# Changes to a minibinder against a methyl-accepting transducer domain-containing protein

The target is a methyl-accepting transducer domain-containing protein from a Piscirickettsiaceae bacterium.

Target sequence: MFFKKETDPIIAKLENEVERLNQENRVLNEKLGVQSRLVVDGASNLDDVADGILLSKGIFENMLPFSNFIGEVQASMLDVSESLQKEKYKMVRAAEVSTVSQQSMTDIAHALTGIAEDTVSASTTVDGLSKRADEIGGIIGLIKNISNQTNLLALNAAI

Starting binder: GFKKGVKQIGKAMIEAIESNIKFLARIISLLEELIELLEDDDDDDDEEDIEKLKKALKSLKAQLAKAKSLLKSIKAAV

Structure prediction before any mutation:
């Protein structure tokens, strides 16, 4: 019973952490959607847009590293899930050695199947974040166009 | 307004990274415990599979360090 006793708490903790990540990524996805709509709605005010240009540059420069980081996490979670599934199958084949060890590995495999499913859900949230980053990029382009128009208007007024 | 909306997007990115830091740290700790239990089980023929878990653990630790660096960069921008 040593193996099952010690691995059962680990599986439960893994399940909890994946569920918490999924919940927070869902909340983030909703929040980014709301914030993207607020940014679009606010773009009609040239003074407000000008105030936001420097802030937008700083945030936009971090979008690619952010997206890359999330993608790396997803790939790592797939690698972990695959490795644990392989351990489960080896445990089933070696069952004659220890029934207790087989049960522990089966319990871990069940928990990590749930984690793998939640990892797929997290990947969907990451894709949503990437799409919102593209929306921000479009807004940055609009800001640059407005800034160029403002500069042209100021130049013409000086003539 | 636009500036407020852009600032709130930056804050949402910060919250996402802080969440991923917690998740990564937790999974790293759990994987360390699991690897120790698998090594204590005295199964010599599983060494390659345990090594794959160790490689994944090393990758997760690198990702945790990247997450902390990215968090600092985004906080400076907001």
């Amino acid at each position: 019973m040593f193996f099952k006793k010690e691995t059962d708490p680990i599986i439960a903790k893994l399940e909890n952490e994946v569920e918490r990540l999924n919940q927070e990524n869902r909340v983030l996805n909703e929040k980014l959607g709301v914030q993207s709509r607020l940014v679009v709605d606010g773009a009609s005010n040239l003074d407000d847009v000008a105030d936001g240009i420097l802030l937008s540059k700083g945030i936009f420069e971090n979008m690619l590293p952010f997206s890359n980081f999330i993608g790396e996490v997803q790939a790592s979670m797939l690698d972990v899930s695959e490795s644990l599934q392989k351990e489960k199958y080896k445990m089933v084949r070696a069952a004659e050695v220890s029934t207790v060890s087989q049960q522990s590995m089966t319990d871990i495999a069940h928990a990590l199947t749930g984690i793998a499913e939640d990892t797929v859900s997290a990947s969907t949230t990451v894709d949503g974040l990437s799409k919102r980053a593209d929306e921000i990029g479009g807004i940055i382009g609009l800001i640059k166009n407005i800034s160029n128009q403002t500069n042209l208007l100021a130049l013409n007024a000086a003539i | 307004g636009f500036k407020k909306g852009v600032k709130q997007i930056g804050k949402a990115m910060i919250e996402a990274i802080e969440s991923n830091i917690k998740f990564l740290a937790r999974i790293i700790s759990l994987l360390e415990e699991l690897i120790e239990l698998l090594e204590d089980d005295d199964d010599d023929d599983d060494e390659e599979d345990i090594e794959k878990l160790k490689k994944a653990l090393k990758s997760l630790k690198a990702q945790l360090a990247k997450a902390k660096s990215l968090l600092k960069s985004i906080k400076a921008a907001v």

None of these binders was made or tested; all structures and binding effects are predictions.

## Phe2Tyr and Ala56His

Under Phe2Tyr and Ala56His, predicted affinity rose above that of the starting binder. Tyr2, in the binder's first helix, kept its ring against target Val39, Ala43 and Val49 and added a hydrogen bond to target Ser56. In the second helix, Ala56 had only grazed target Val80, whereas histidine lay against it and hydrogen-bonded to target Ser83 and the Asp79 backbone. Either new polar group may have helped. This variant became the reference.

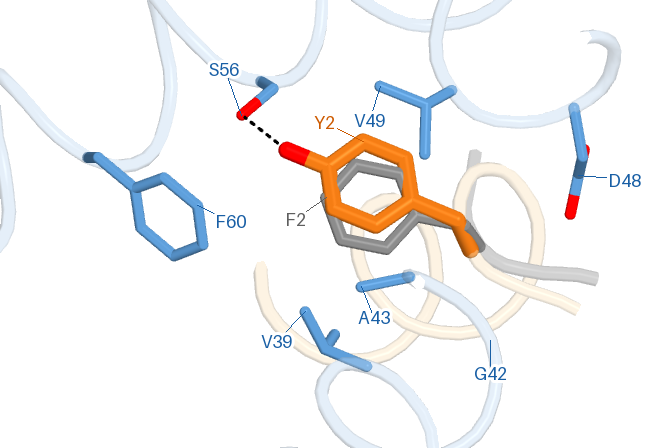
Phe2Tyr near target Val39, Ala43, Val49 and Ser56, with the old side chain gray, the new one orange and target residues blue. The close-ups each come from a single predicted structure, whose polar contacts are dashed; only those that persist from model to model count as bonds in the text.

## Leu37Ile and Asp41Phe

With Leu37Ile and Asp41Phe adopted, the binder was predicted to bind about as before. Isoleucine met the same target residues as leucine: Glu6, Thr7 and Ile10. In the binder's loop, Phe41 touched the target's Phe2 as well as its Phe3, to no apparent benefit. The reference stood.

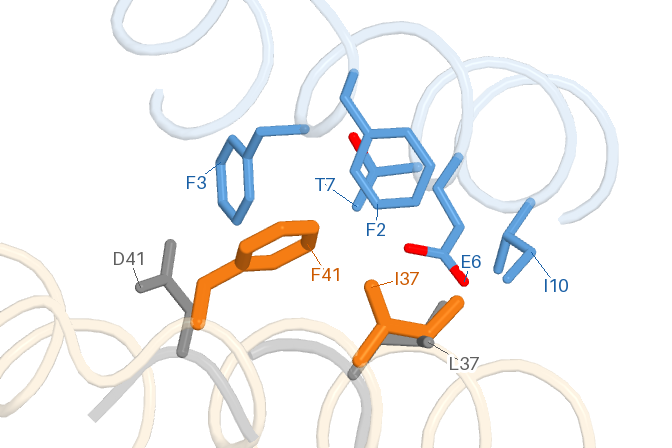
Leu37Ile and Asp41Phe beside target Phe2, Phe3, Glu6, Thr7 and Ile10.

## Tyr2Phe and Leu37Phe

The Tyr2Phe and Leu37Phe variant's affinity was estimated to be lower than the reference's. Removing the hydroxyl cost the hydrogen bond to target Ser56, while Phe37 traded target Glu6 and Ile10 for Phe3. The lost bond is a plausible cause, though the ring at 37 may share the blame. Neither change was kept.

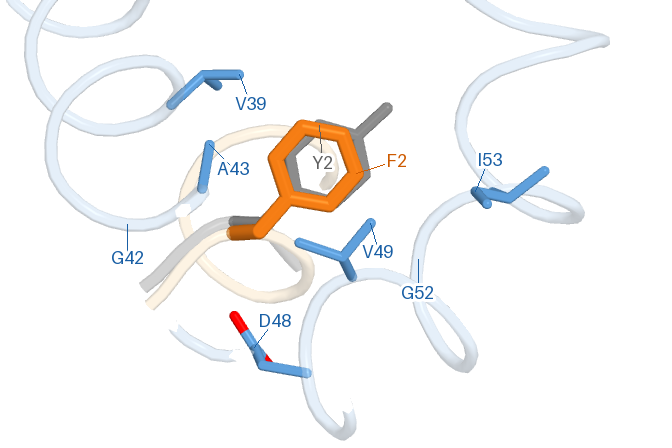
Tyr2Phe among target Val39, Ala43, Asp48, Val49 and Gly52.

## Asn20Asp, Leu24Glu and Leu38Phe

Against the target, Asn20Asp, Leu24Glu and Leu38Phe made for a far worse predicted binder. Midway along the first helix, Asp20 lost asparagine's hydrogen bond to target Asn25, and Glu24 gave up leucine's contact with target Phe69. Phe38 leaned on target Glu87. Placing carboxylates near target Phe69 and Val73 was probably costly, since charged groups shed water reluctantly and hydrophobic neighbors offer little in return. All three were discarded.

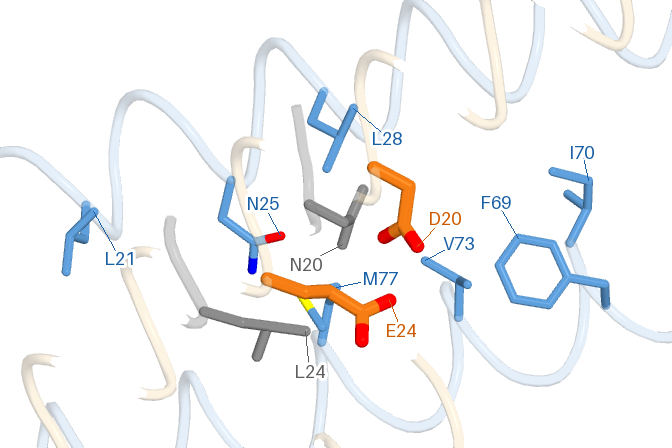
Asn20Asp and Leu24Glu near target Asn25, Phe69, Val73 and Met77.

## Ser19Thr and Arg26Ala

Under Ser19Thr and Arg26Ala, computed affinity hardly moved. Threonine sat more closely against target Glu24 and Leu28 than serine had, while Ala26 lost arginine's salt bridge to target Glu17. Either both effects were small or they offset each other. The reference was retained.

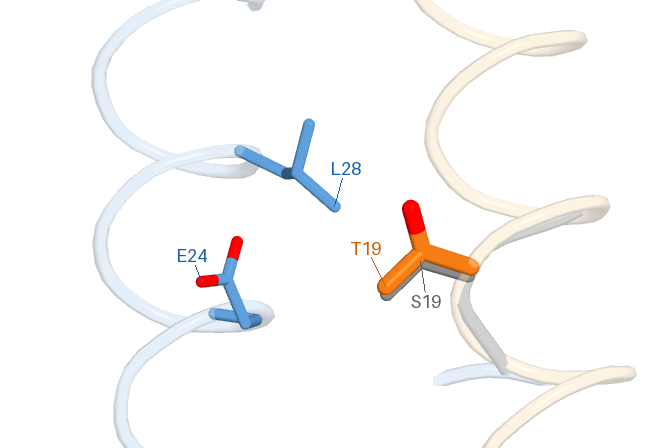
Ser19Thr beside target Glu24 and Leu28.

## Ser19Asn and Ala67Phe

Once Ser19Asn and Ala67Phe were in place, the binder was expected to bind more loosely. Asn19 gained a hydrogen bond to target Glu24, and Phe67 extended alanine's contact with target Phe69 to Ile70 and Val73. However, binder Asn20 and Leu24 both lost touch with target Phe69, suggesting that the large ring crowded its neighbors. The changes were dropped.

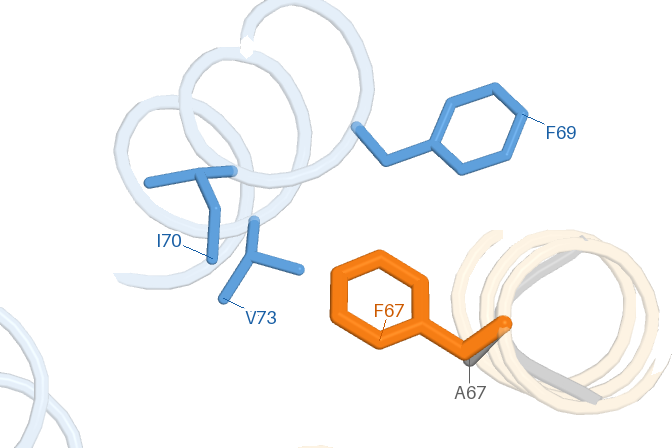
Ala67Phe against target Phe69, Ile70 and Val73.

## Lys7Arg, Asp41Glu, Asp49Ser and Ile74Val

With Lys7Arg, Asp41Glu, Asp49Ser and Ile74Val, affinity was estimated to be close to the reference's. Arg7 settled against target Leu55, Glu41 let go of target Phe3, and Val74 still met target Asn62. Asp49 had formed salt bridges with target Lys86 and Lys90 but sat near the like-charged Glu87. Serine hydrogen-bonded to Glu87 and Lys90 instead, perhaps an even exchange. Nothing was carried forward.

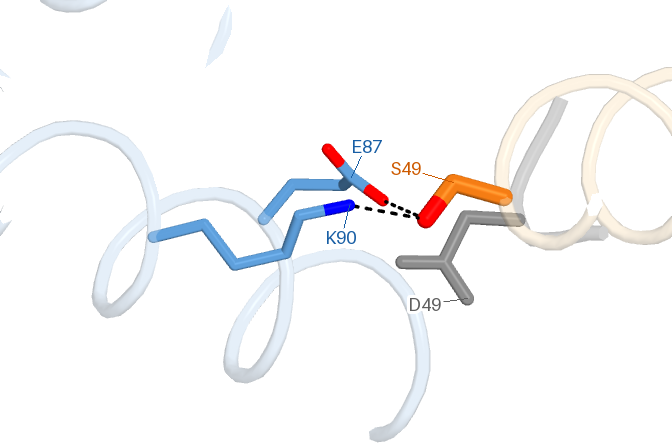
Asp49Ser near target Glu87 and Lys90, with the old binder laid onto the new pose.

## Leu37Met and Leu60Arg

Leu37Met and Leu60Arg made for a weaker binder in the prediction. Met37 held target Ile10 but lost Glu6 and Thr7. Arg60 kept leucine's contact with target Met77 and added a hydrogen bond to target Ser76, which may not have repaid the cost of a charge beside methionine. The effects could not be separated, and the reference stayed.

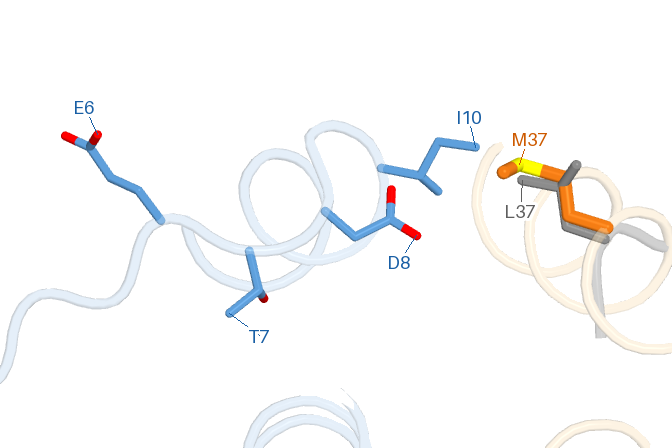
Leu37Met near target Glu6, Thr7 and Ile10.

## Val6Leu, Ile9Leu, Asp46Asn and Leu70Ile

Under Val6Leu, Ile9Leu, Asp46Asn and Leu70Ile, predicted affinity moved upward. Leu6 kept valine's target partners, including Val39, Leu55 and Ile59, while Leu9 added target Ile59 to its contacts with Gln35 and Val39. Asn46 hydrogen-bonded to target Lys90, which aspartate had only brushed. Ile70 retained target Pro65 and Phe69 but lost Asn62 and Phe66. Leucine suits helices and may have fitted this hydrophobic patch better, though no single change can take the credit. This became the reference.

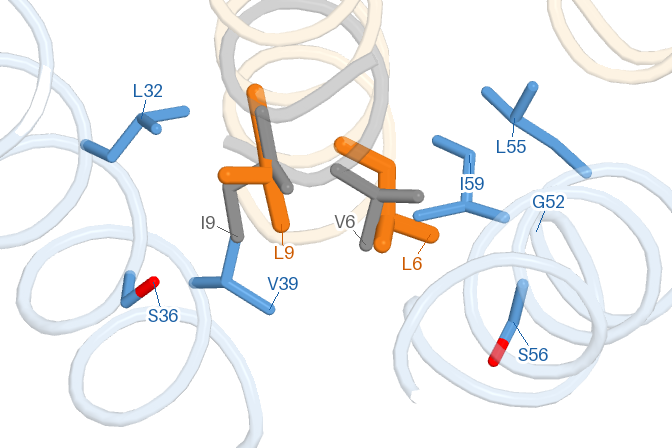
Val6Leu and Ile9Leu near target Leu32, Val39, Leu55 and Ile59.

## Ala12Ile, Leu53Phe and Gln63Leu

Once Ala12Ile, Leu53Phe and Gln63Leu were adopted, the binder was predicted to bind more tightly. Ile12 reached target Gln35 as well as Lys31 and Leu32. Phe53 rested on target Ser83 and Leu84, where leucine had scarcely reached Ser83. Leu63 gave up glutamine's hydrogen bonds to target Ser76 and the Glu72 backbone, stayed beside Glu72 and Val73, and gained Phe69. Added hydrophobic contact seems to have outweighed the lost bonds. All three entered the reference.

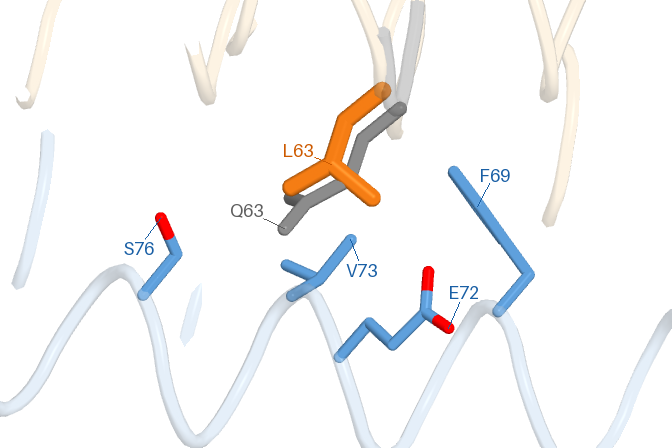
Gln63Leu among target Phe69, Glu72, Val73 and Ser76.

## Phe53Val and Leu60Tyr

The Phe53Val and Leu60Tyr variant's estimated affinity fell below the reference's. Valine lost the ring's contacts with target Ser83 and Leu84. Tyr60 lay closer to target Ser76 and Val80 than leucine had and hydrogen-bonded to the Ser76 backbone. The gap left at 53 is a likely explanation, although a larger, more polar residue at 60 had now accompanied a decline twice. Both were rejected.

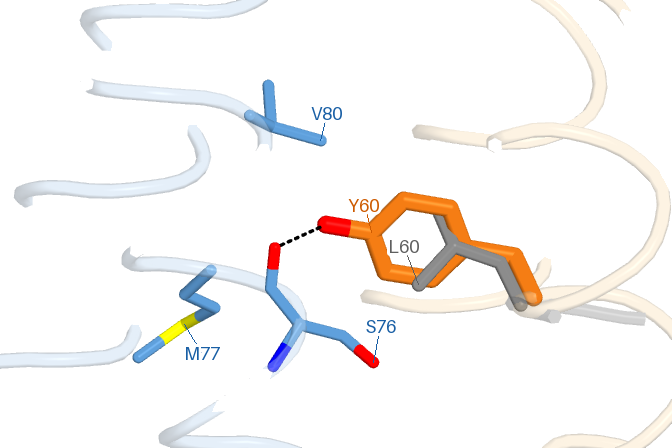
Leu60Tyr beside target Ser76, Met77 and Val80.

## Ala16Ser and Asp49Ser

Against the target, Ala16Ser and Asp49Ser made for an essentially unchanged predicted binder. Ser16, little larger than alanine, still fitted against target Leu28 and Phe66. Ser49 again replaced a mix of attraction and repulsion with hydrogen bonds to target Glu87 and Lys90. The reference remained.

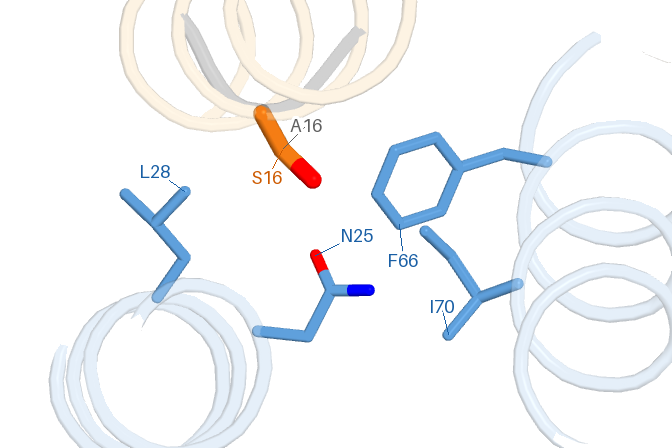
Ala16Ser near target Asn25, Leu28, Phe66 and Ile70.

## Leu6Val, Ile17Leu and Asp49Ser

Under Leu6Val, Ile17Leu and Asp49Ser, modelled affinity stayed about level. Val6 met the same target residues as leucine, Leu17 preserved contact with target Phe66 and Phe69, and Ser49 repeated its hydrogen bonds. This suggests that Val6Leu had contributed little to the earlier gain. None was kept.

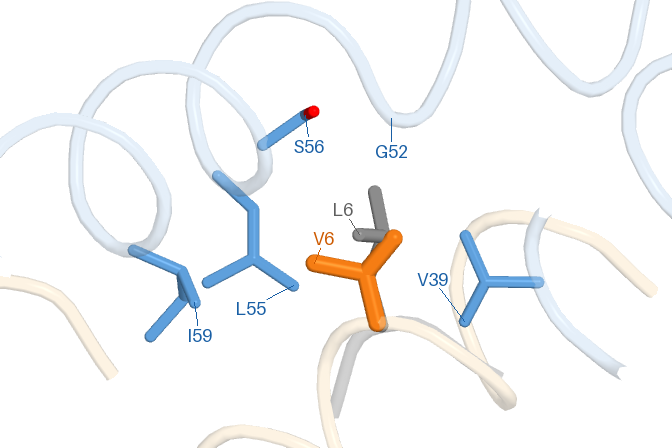
Leu6Val among target Val39, Leu55, Ser56 and Ile59.

## Tyr2Phe and Leu9Ile

With Tyr2Phe and Leu9Ile introduced, the binder was predicted to hold the target more loosely. Binder position 2 again lost its hydrogen bond to target Ser56. Ile9 no longer reached target Met63, which leucine touched in the reference, and the backbone hydrogen bond from binder Gly5 to target Gln35 disappeared. Each reversal undid part of an earlier improved variant, so either could matter. The reference held.

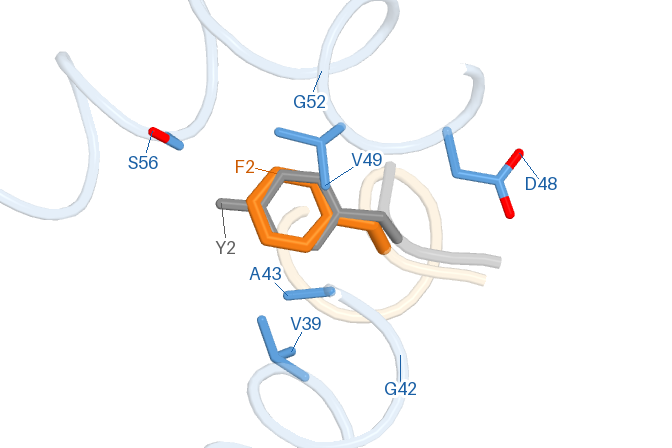
Tyr2Phe beside target Val39, Gly42, Ala43, Val49 and Ser56.

## Tyr2Trp, His56Phe and Ser59Asp

For Tyr2Trp, His56Phe and Ser59Asp together, affinity was estimated to be far below the reference's. Trp2 occupied the same site but hydrogen-bonded to the target's Val39 backbone instead of Ser56. Phe56 stayed against target Asp79 and Val80, yet could not hydrogen-bond to Ser83. Asp59 made no lasting contact, where serine had grazed target Ser76. Losing the bonds to target Ser56 and Ser83 together may explain the drop. The changes were discarded.

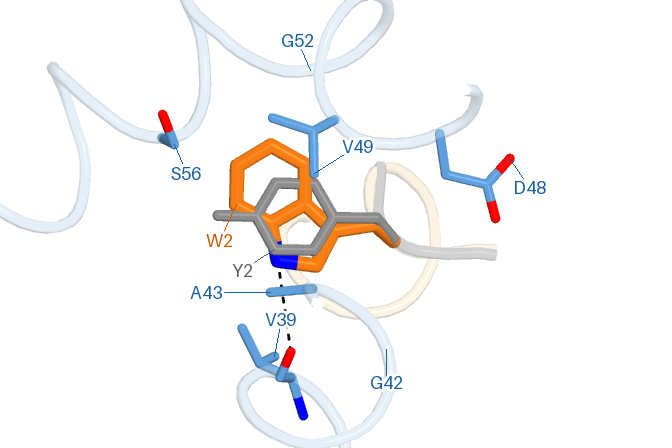
Tyr2Trp among target Val39, Gly42, Ala43, Val49 and Ser56.

## Ile17Met, Asn20His and Phe53Trp

Ile17Met, Asn20His and Phe53Trp made for a binder of similar predicted strength. Met17 still touched target Phe66 and Phe69, and Trp53 still covered target Ser83 and Leu84. Unlike the earlier aspartate, His20 preserved the hydrogen bond to target Asn25. It also reached target Leu21, Ile70 and Val73, without evident gain. The reference was unchanged.

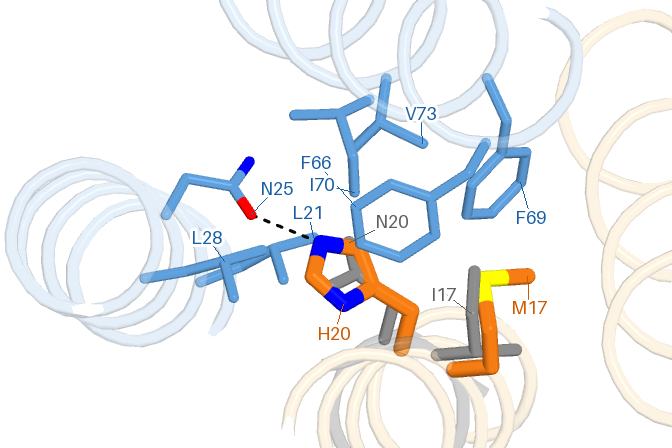
Asn20His and Ile17Met near target Leu21, Asn25, Phe66, Phe69 and Val73.

## Leu9Ala, Glu33Asp and Val78Ile

Under Leu9Ala, Glu33Asp and Val78Ile, predicted affinity moved downward. Ala9 lost target Val39 and Met63 and only skimmed Gln35, while the shorter Asp33 drew back from target Ile10. At the binder's end, Ile78 made firmer contact with target Leu55 and Ile59. The space vacated at 9 probably mattered most, consistent with the earlier variants there. None was carried forward.

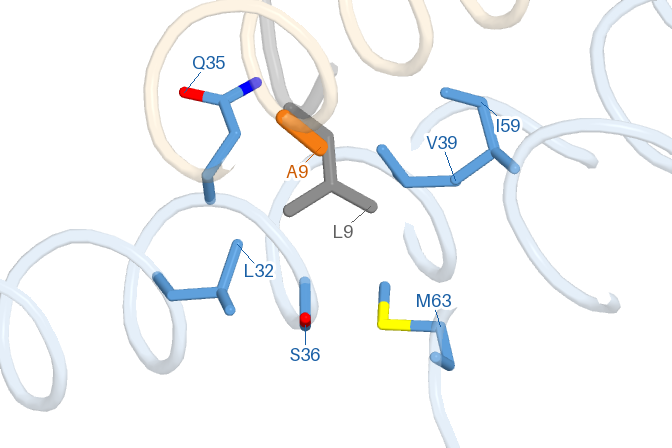
Leu9Ala near target Leu32, Gln35, Val39 and Met63.

## Glu33Gln and Leu37Ala

Once Glu33Gln and Leu37Ala were made, the binder was expected to bind much as before. Gln33 kept glutamate's contact with target Ile10, whereas Ala37 largely withdrew from target Glu6, Thr7 and Ile10. Those contacts appear dispensable, so their loss alone is unlikely to explain the declines seen with Phe37 and Met37. The reference stood.

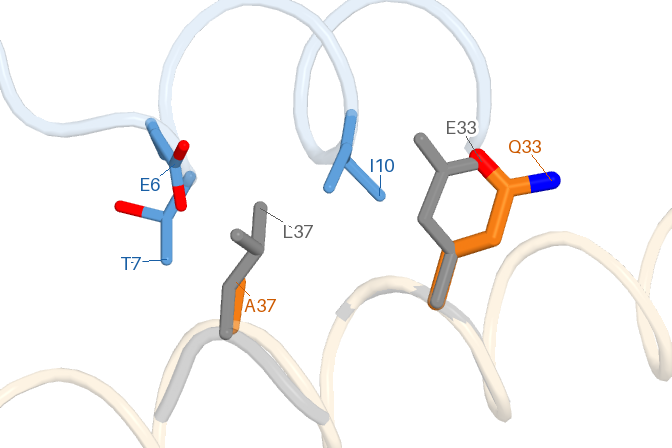
Leu37Ala and Glu33Gln beside target Glu6, Thr7 and Ile10.

## The final design

The best design combined Phe2Tyr, Val6Leu, Ile9Leu, Ala12Ile, Asp46Asn, Leu53Phe, Ala56His, Gln63Leu and Leu70Ile. It was predicted to bind far better than the starting binder, with a confidently modelled interface.

Final binder: GYKKGLKQLGKIMIEAIESNIKFLARIISLLEELIELLEDDDDDDNEEDIEKFKKHLKSLKALLAKAKSILKSIKAAV

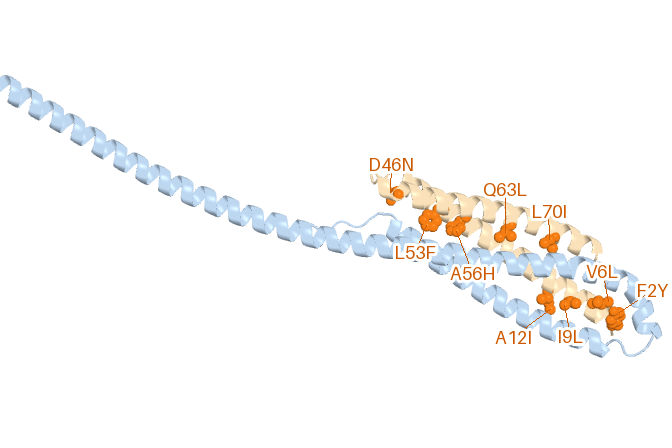
The final complex, with the target pale blue, the binder pale orange and side chains that differ from the start as orange spheres.

## What this target wants from a binder

The predictions favor two helices with close hydrophobic contact and a few well-placed hydrogen bonds, although every position was tested alongside others. On the binder's first helix, they favor tyrosine at 2 to bond with target Ser56, leucine at 9 against target Val39 and Met63, and isoleucine at 12 near target Leu32. On the second, they favor an aromatic ring at 53 over target Leu84, histidine at 56 to bond with target Ser83, and leucine at 63 beside target Phe69.

Around target Phe66 and Phe69, they favor hydrophobic binder residues at 17 and 24, and asparagine or histidine at 20 to bond with target Asn25. Binder positions 6, 16 and 49 tolerated modest substitutions, and 37 and 41 seemed to contribute little.

The predictions argue against carboxylates at binder positions 20 and 24, shrinking 9 or 53, and replacing Tyr2 or His56. More tentatively, they disfavor a large ring at 67 and arginine or tyrosine at 60.